# Nanobody substitutions at a sheet and helix surface of a microcompartment protein

The site on this Ignavibacterium microcompartment protein posed a mixed chemical problem. Its strands and helices exposed hydrophobic side chains among charged ones, so a binder had to cover nonpolar surface without leaving buried polar groups unpaired. All structures and binding changes described here were computed, and none was measured at the bench.

Target sequence: MLKQSLGIIETNSLSSAVEIAHLMVDKFEVSLANVRQLLNGYTTVFIKGELGAVQQAIDFGAGHCNEKNSLVAKSVIAMPHDELFNFIEGEKDE

Starting nanobody (VHH) sequence: QVQLQESGGGLVQPGSSLRLSCAASGFTSDADLQHWVRQAPGKGPEWVSIIFGMMGIIYYATSVKGRFSISRDNPSKTLYLQMNSLRPEDSAVYYCARNPAPVNRGPSDPAGIEYRGQGTQVTVSS

A model of the two together, with the target as the first chain:
């Protein structure tokens, strides 16, 4: 049974979020789970993959956002419940 | 170190409402990832709802969307779950959980740690 980890970055800049979503997926063995835009440019990027890859991707993406003063928060859930991905990936914006 | 305590469970009839609380003590951040999970007897845990970040991005399980509402009060370090239109299928032990997510601290902050409460029983019976 394959266990995937969840990585989360919140930014206050849509452009930073879009950029790190592409860069993290391109540079690391992670997949984009969702991107959810909130008010005033706040945007949250969700990635999934093996724990080591997710941690590296989140460190990279958070560093990129921090350099641009757009980082709001980050988190990694090493062993999320399988159902959490269904909630996150199934909550697509129309 | 964080400690979490759930409260507000009980025995109610279908269609009733309950509000669960989860009080945190210790070092917390307003941006922490916070979530509710429930577990019925003989079943695996089921994710209910999550709130994350300073802006509070929220997700709900499809089974509770429209009936349950997650919220938080950052000054009191308290997470809430408002449960409306309760059904027998909602009967479970409800747990809150928190993953630290320091705001604007940079990439070197530790991740992957999760704190969890002891649970509160919700029973909905006709």
């Amino acid at each position: 049974m394959l266990k995937q980890s969840l990585g989360i970055i919140e930014t206050n800049s849509l452009s930073s979020a879009v950029e790190i979503a592409h860069l993290m997926v391109d540079k690391f063995e992670v997949s984009l789970a969702n991107v959810r835009q909130l008010l005033n440019g706040y945007t949250t990027v969700f990635i999934k993959g093996e724990l080591g890859a997710v941690q590296q991707a989140i460190d990279f993406g958070a560093g990129h956002c921090n350099e641009k003063n757009s980082l709001v928060a980050k988190s990694v859930i090493a062993m999320p419940h399988d159902e959490l991905f269904n909630f996150i990936e199934g909550e697509k914006d129309e | 170190q964080v400690q979490l305590q759930e409260s507000g469970g009980g025995l109610v009839q279908p269609g009733s409402s309950l509000r669960l609380s989860c009080a945190a003590s210790g070092f917390t951040s307003d941006a922490d990832l916070q979530h509710w999970v429930r577990q019925a007897p003989g079943k695996g845990p089921e994710w209910v709802s999550i709130i994350f970040g300073m802006m509070g991005i929220i997700y709900y399980a499809t089974s509770v969307k429209g009936r349950f509402s997650i919220s938080r009060d950052n000054p009191s370090k308290t997470l809430y779950l408002q449960m409306n239109s309760l059904r027998p299928e909602d009967s479970a032990v409800y747990y809150c959980a928190r993953n630290p997510a320091p705001v604007n601290r940079g990439p070197s902050d530790p991740a992957g740690i999760e704190y969890r409460g002891q649970g509160t029983q919700v029973t909905v019976s006709s």

Residues were numbered sequentially along each chain, without an antibody scheme. Each variant was built on and compared with the best design so far, and its substitutions were carried forward only where stated.

## CDR3 and CDR2 across the target's strands

P100D+S108I changed two CDR3 residues that only grazed target K74. Incorporating the pair was predicted to boost affinity, and both were carried forward. The binder shifted, placing I108 against target P80 and H81, while D100 had no stable partner. The added nonpolar contact may have helped, although neither substitution was tested alone.

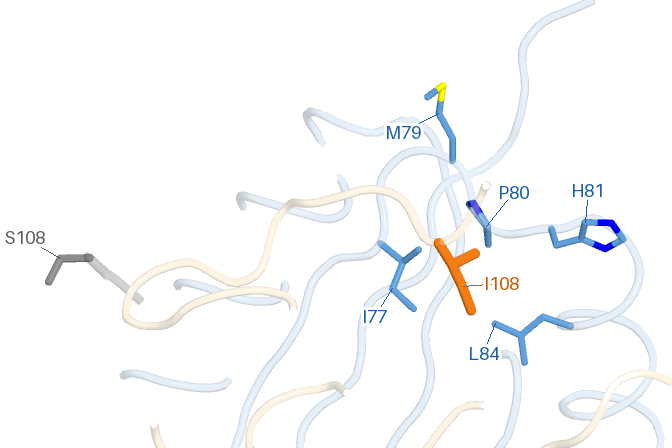
S108I near target P80, H81 and L84, with the old binder overlaid on the new pose, the old side chain gray, the new one orange and target residues blue. These views use one predicted model apiece and draw its polar contacts as dashes; only those that persist from model to model count as bonds in the text.

In A31I+Y59F+G106R, the most engaged residue was CDR2 Y59, which hydrogen-bonded to target R36 and E91 and lay against L84, F87 and I88. With these substitutions, the modelled hold on the target was essentially unchanged, and they were not kept. In a shifted pose, F59 lost the hydrogen bonds but retained those hydrophobic neighbours, suggesting that the ring mattered more than its hydroxyl.

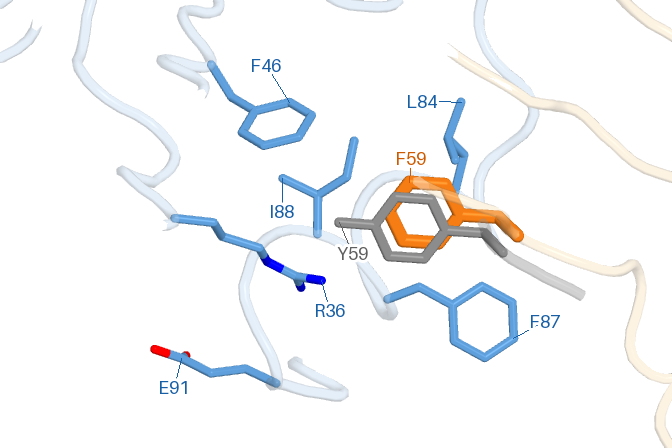
Y59F among target R36, L84, F87, I88 and E91.

F52I+D100P+P102Y replaced a CDR2 ring covering target I8, T44 and A73 to S75, along with two unengaged CDR3 residues. Under this variant, interaction was predicted to be favoured, and all three were kept, restoring the original P100. The binder moved again: I52 met target I8 and F46, and Y102 lay against target K74, forming a hydrogen bond between the two backbones. Either a better aliphatic fit or this backbone pairing could explain the gain.

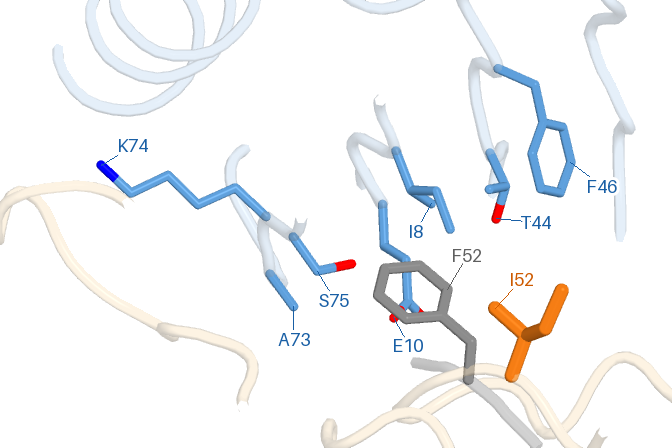
F52I beside target I8, T44, F46 and K74.

## CDR2 and the helical patch around target F87

M54I+Y59N+I108S altered M54, whose backbone bonded to target E10, the ring on target L84, F87 and I88, and I108, which touched target I58, D59, K74 and V76. Incorporating them sharply reduced predicted affinity. No reliable pose emerged, so the loss of nonpolar surface at 59 and 108 remained only a possible cause.

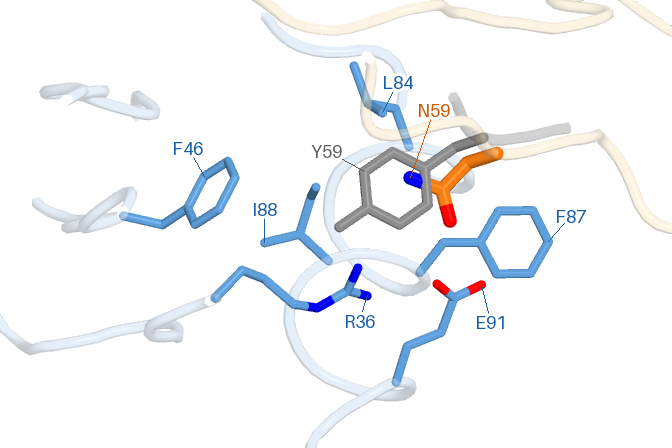
Y59N with target R36, L84, F87 and I88.

M55S+Y59N+R105G shortened Y59 together with M55, which rested on target L38 and Y42, and R105, which touched target N66. With this set, the computed hold loosened. S55 added hydrogen bonds to target E10 and N40, but N59 retained only target F87. The new polar contacts apparently could not replace the ring.

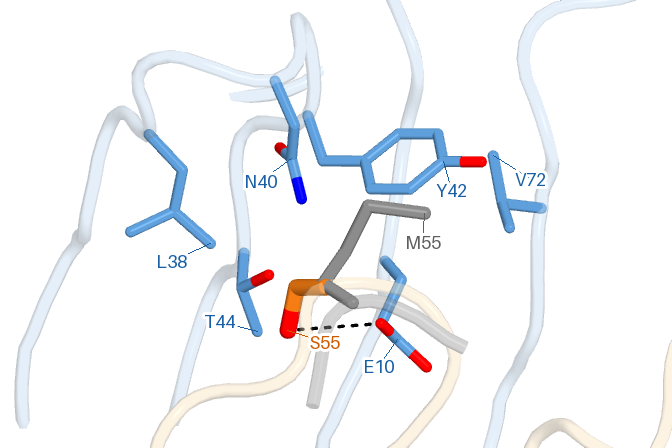
M55S beside target E10, L38, N40 and Y42.

Y59N+N99H+P110D combined the same ring replacement with CDR3 changes at N99, marginally touching target V76 and I77, and the unengaged P110. Interaction was predicted to be strongly disfavoured. H99 reached target I77, but N59 again kept only target F87, and binder L33 and I52 left target I8, suggesting poorer hydrophobic coverage.

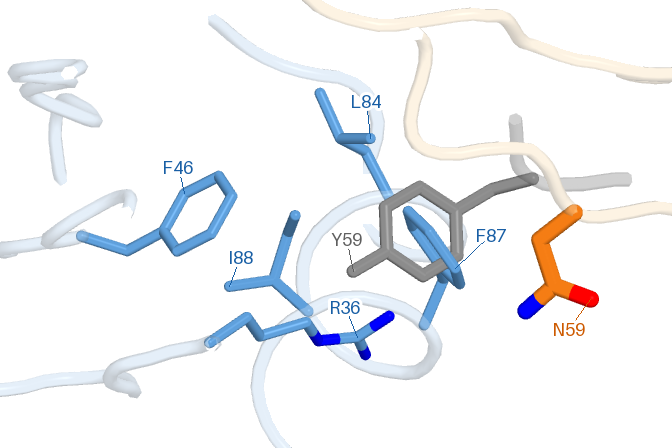
Y59N facing target F46, L84, F87 and I88.

A31H+Y59I+I108W changed a CDR1 alanine skimming target E10 and A73, the tyrosine on the helix, and the isoleucine near target I58. These substitutions were expected to reduce affinity greatly. The pose shifted, with W108 lying on target P80, H81 and L84 and I59 lacking contact with target R36 and I88. Hydrophobicity alone seemed insufficient without a matching shape.

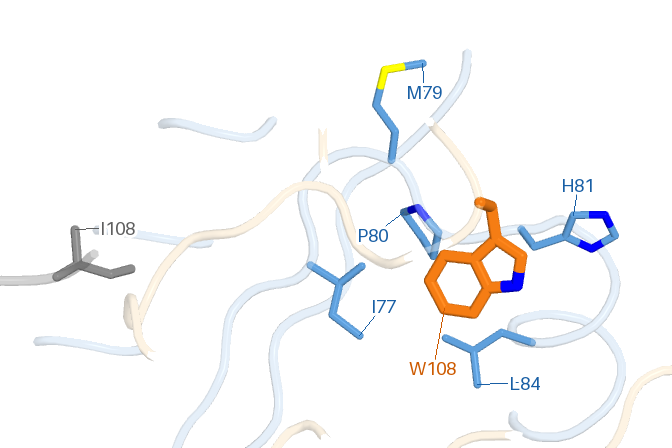
I108W near target P80, H81 and L84, with the old binder overlaid on the new pose.

I52L+Y59E+I108W exchanged I52, seated on target I8 and F46, for its isomer and again altered Y59 and I108. The modelled hold loosened markedly. E59 formed a salt bridge with target R36, but L52 lost target I8 and W108 found no lasting contact. The charge pair probably could not repay the lost packing.

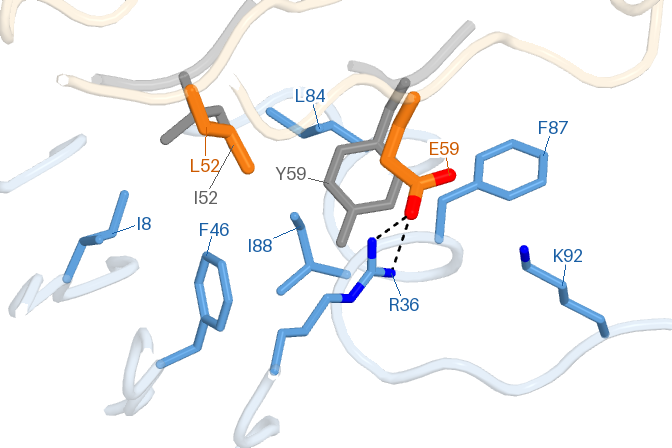
I52L+Y59E with target I8, R36, F46 and F87.

I52H+N104Q+G112Y put a polar ring at the position facing target I8 and F46, and enlarged CDR3 residues that brushed target L71, V76 and A78. Under this variant, predicted interaction was heavily disfavoured. The complex could not be modelled with confidence, leaving no contacts to explain the result.

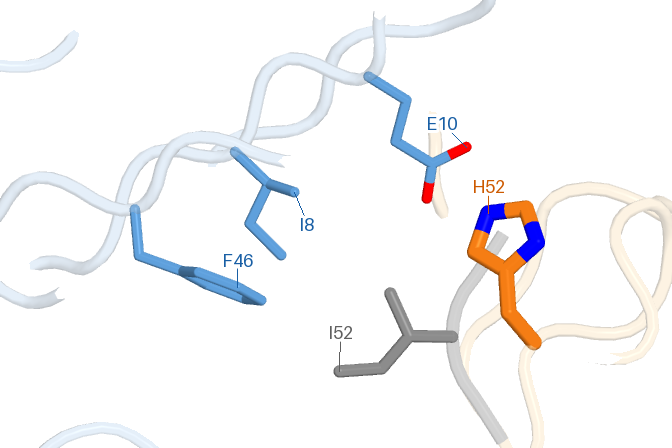
I52H with target I8, E10 and F46.

Y59V+N99K+P107G replaced the ring on the helix and two CDR3 residues lightly touching target K74, V76 and I77. Incorporating them cut computed affinity steeply. V59 reached target L84 and F87 but not R36 or I88, while binder W47 and I50 lost contacts on the same helix. The ring may therefore have supported its neighbours' packing too.

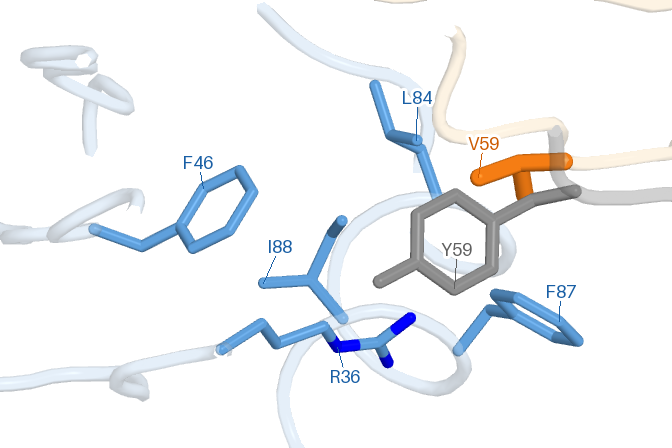
Y59V near target R36, L84, F87 and I88.

M55S+Y59N changed only the methionine on target L38 and Y42 and the tyrosine on the helix. With this pair, the predicted hold loosened greatly. S55 gained hydrogen bonds but left target L38, and binder W47 lost target L84 and F87, consistent with reduced nonpolar burial. The milder loss when R105G was also present suggested that glycine partly compensated in that background.

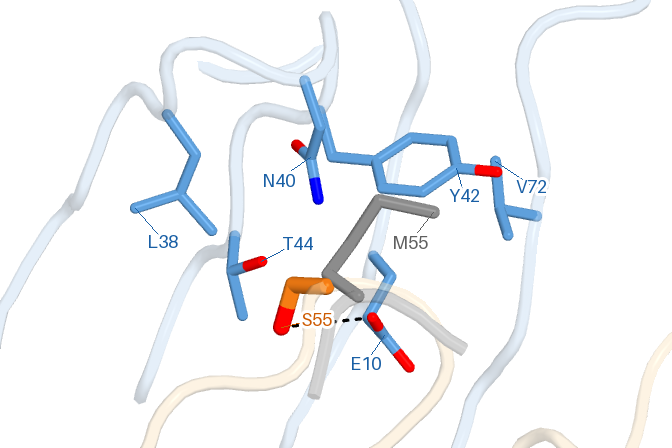
M55S near target E10, L38, N40 and Y42.

## The strand around target K74 and the adjoining sheet

P100K+A101N+P107V altered CDR3 residues with only glancing contacts along target A73 to S75. Interaction was computed to be strongly disfavoured. None of the new residues engaged the target steadily, and Y102 lost its backbone pairing and packing with target K74. The original residues may have shaped the loop for that contact.

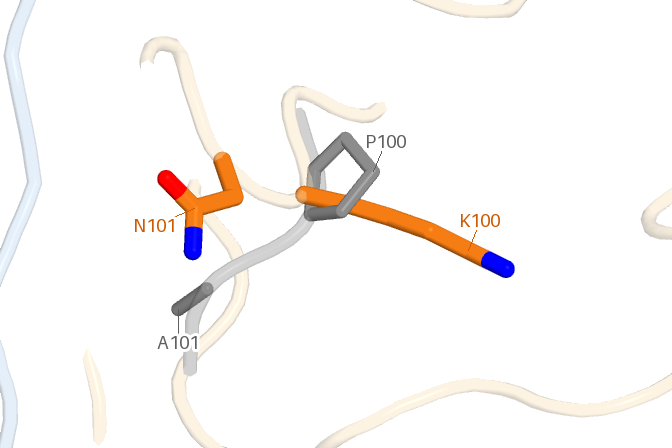
P100K+A101N, with the old binder overlaid on the new pose and no target residue close enough to draw.

M55S+I57R+Y59N combined the earlier polar pair with a change at I57, which spanned target R36, L38, T44 and F46. Incorporating all three was predicted to reduce affinity severely. R57 lost target T44 and F46 and brought its positive charge close to target R36, plausibly adding repulsion to an already unfavourable pair.

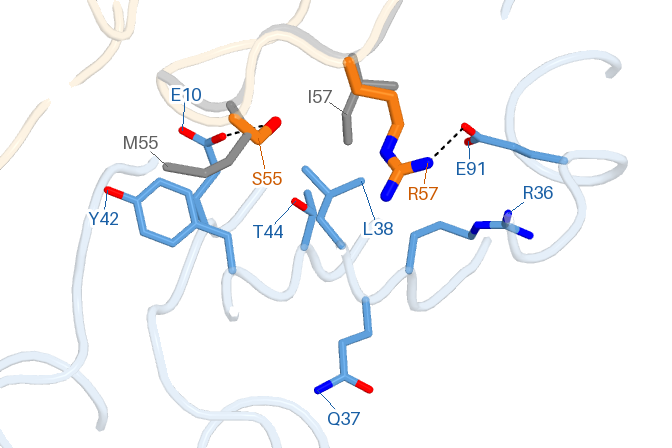
M55S+I57R beside target E10, R36, L38 and Y42.

L33T+M54K+G112N changed CDR1 L33, on target I8 and I77, CDR2 M54, on target E10 and V72, and CDR3 G112, which grazed target V76 and A78. With these substitutions, the modelled hold tightened, and all were carried forward. T33 kept target I77, K54 preserved the methionine's contacts, N112 settled against target A78, and binder N99 gained target I77. Closer CDR3 packing or lysine's charge near target E10 might have contributed.

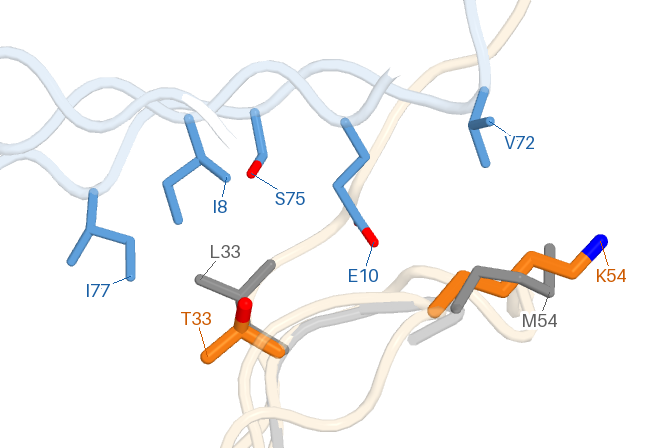
L33T+M54K with target I8, E10, V72 and I77.

I52G+I57Q+N104Y replaced both isoleucines touching target F46 and an asparagine just reaching target L71. Under this variant, interaction was expected to be strongly disfavoured. No dependable pose was obtained, though stripping hydrophobic cover from the sheet was a plausible cause.

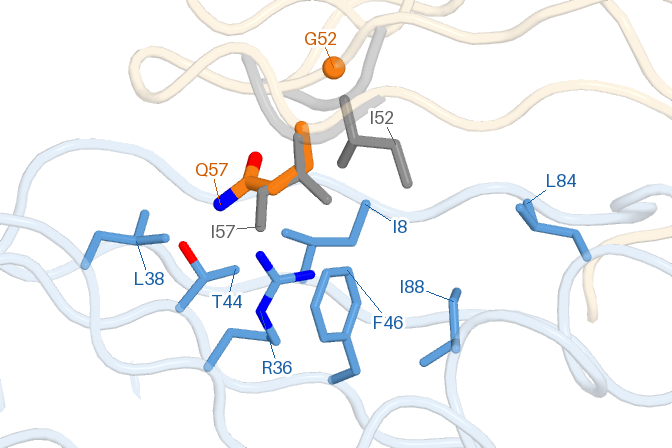
I52G+I57Q overlaid on the earlier pose, near target I8, L38, T44 and F46.

N99S+V103T+R105H altered CDR3 residues that contacted target I77, A73 and K74, respectively. Incorporating them lowered predicted affinity substantially. S99 and T103 made only faint contacts, H105 lacked the backbone hydrogen bond to target K74, and binder I108 left target I58. The loop appeared to have become less well seated as a whole.

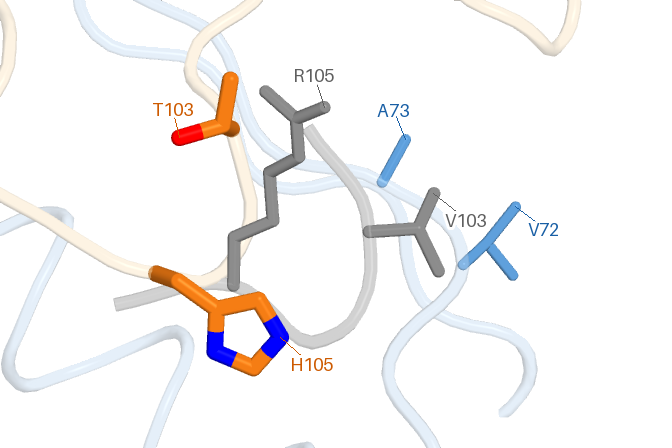
V103T+R105H near target V72 and A73.

T33L+I57D+N99W enlarged two residues on target I77 and put an acid in place of the isoleucine spanning target R36, L38, T44 and F46. The computed hold loosened. D57 formed a salt bridge with target R36 but lost T44 and F46. That loss may have outweighed the new contacts of L33 with target I8 and of W99 with target H81 and L84.

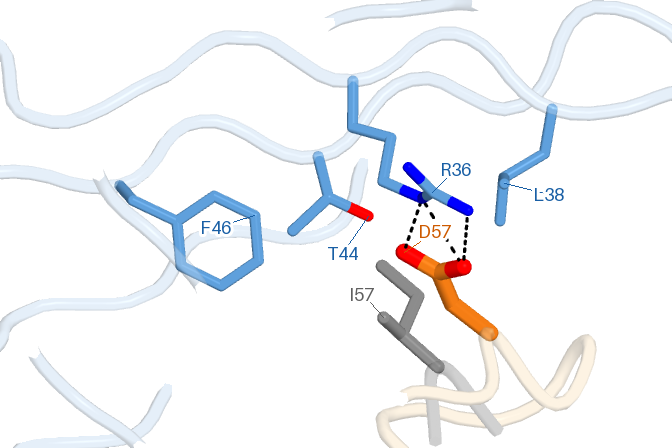
I57D beside target R36, L38, T44 and F46.

I57M+Y102D+V103L changed the same isoleucine, the tyrosine paired with target K74 and the valine on target A73. Interaction was predicted to be disfavoured. M57 kept most of its sheet contacts, whereas D102 lost the backbone pairing and L103 had no consistent partner, pointing tentatively to CDR3 as the cause.

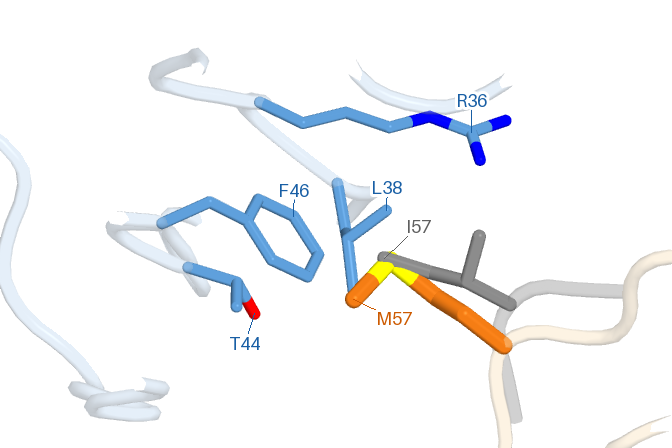
I57M against target R36, L38, T44 and F46.

T33Y+R105P replaced the threonine on target I77 and the arginine whose backbone bonded to target K74. Incorporating the pair greatly reduced computed affinity. Y33 touched target I8, S75 and I77, and P105 kept the backbone bond, but binder N99 and I108 lost target I77 and I58, respectively. These modest changes did not fully explain so large a drop.

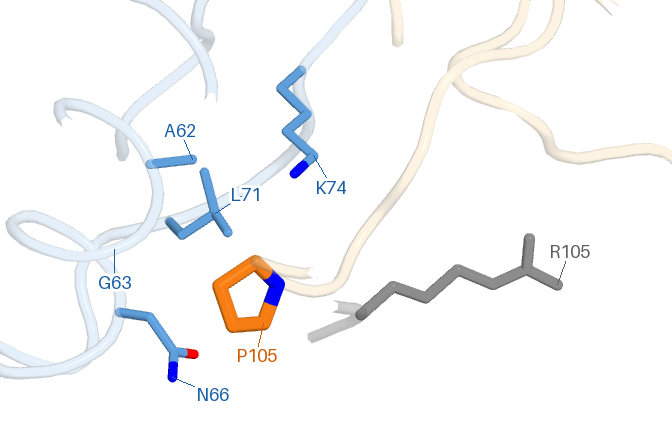
R105P near target N66, L71 and K74, with the old binder overlaid on the new pose.

## The whole interface

The best design overall carried L33T+F52I+M54K+P102Y+S108I+G112N. It was predicted to bind far better than the starting nanobody, with a confidently modelled interface.

Final sequence: QVQLQESGGGLVQPGSSLRLSCAASGFTSDADTQHWVRQAPGKGPEWVSIIIGKMGIIYYATSVKGRFSISRDNPSKTLYLQMNSLRPEDSAVYYCARNPAYVNRGPIDPANIEYRGQGTQVTVSS

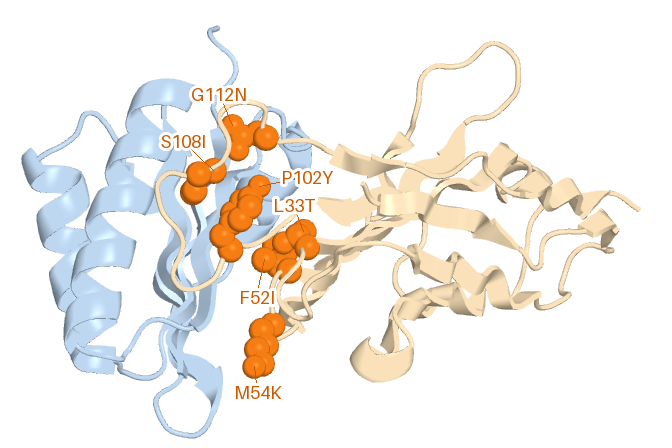
The final complex, with the target pale blue, the binder pale orange and side chains that differ from the start as orange spheres.

Because substitutions came in groups, preferences at single positions remained inferences. In CDR2, the predictions favoured isoleucines at 52 and 57 around target F46, methionine at 55 over target L38 and Y42, and an aromatic ring at 59 against the target helix bearing F87 and I88, supported by framework W47. The backbones of binder 54 and 55 bonded to target E10, with lysine accepted at 54.

In CDR3, the predictions favoured a loop that offered backbone hydrogen bonds to target K74 from 102, 105 and 106, with tyrosine at 102, valine at 103 and isoleucine at 108. Compact T33, N99 and N112 covered target I77 and A78. The predictions argued against nonaromatic residues at 59, polar or charged residues at 52 and 57, tryptophan at 108 and changes that unseated CDR3. They also disfavoured giving up hydrophobic packing for a salt bridge to target R36.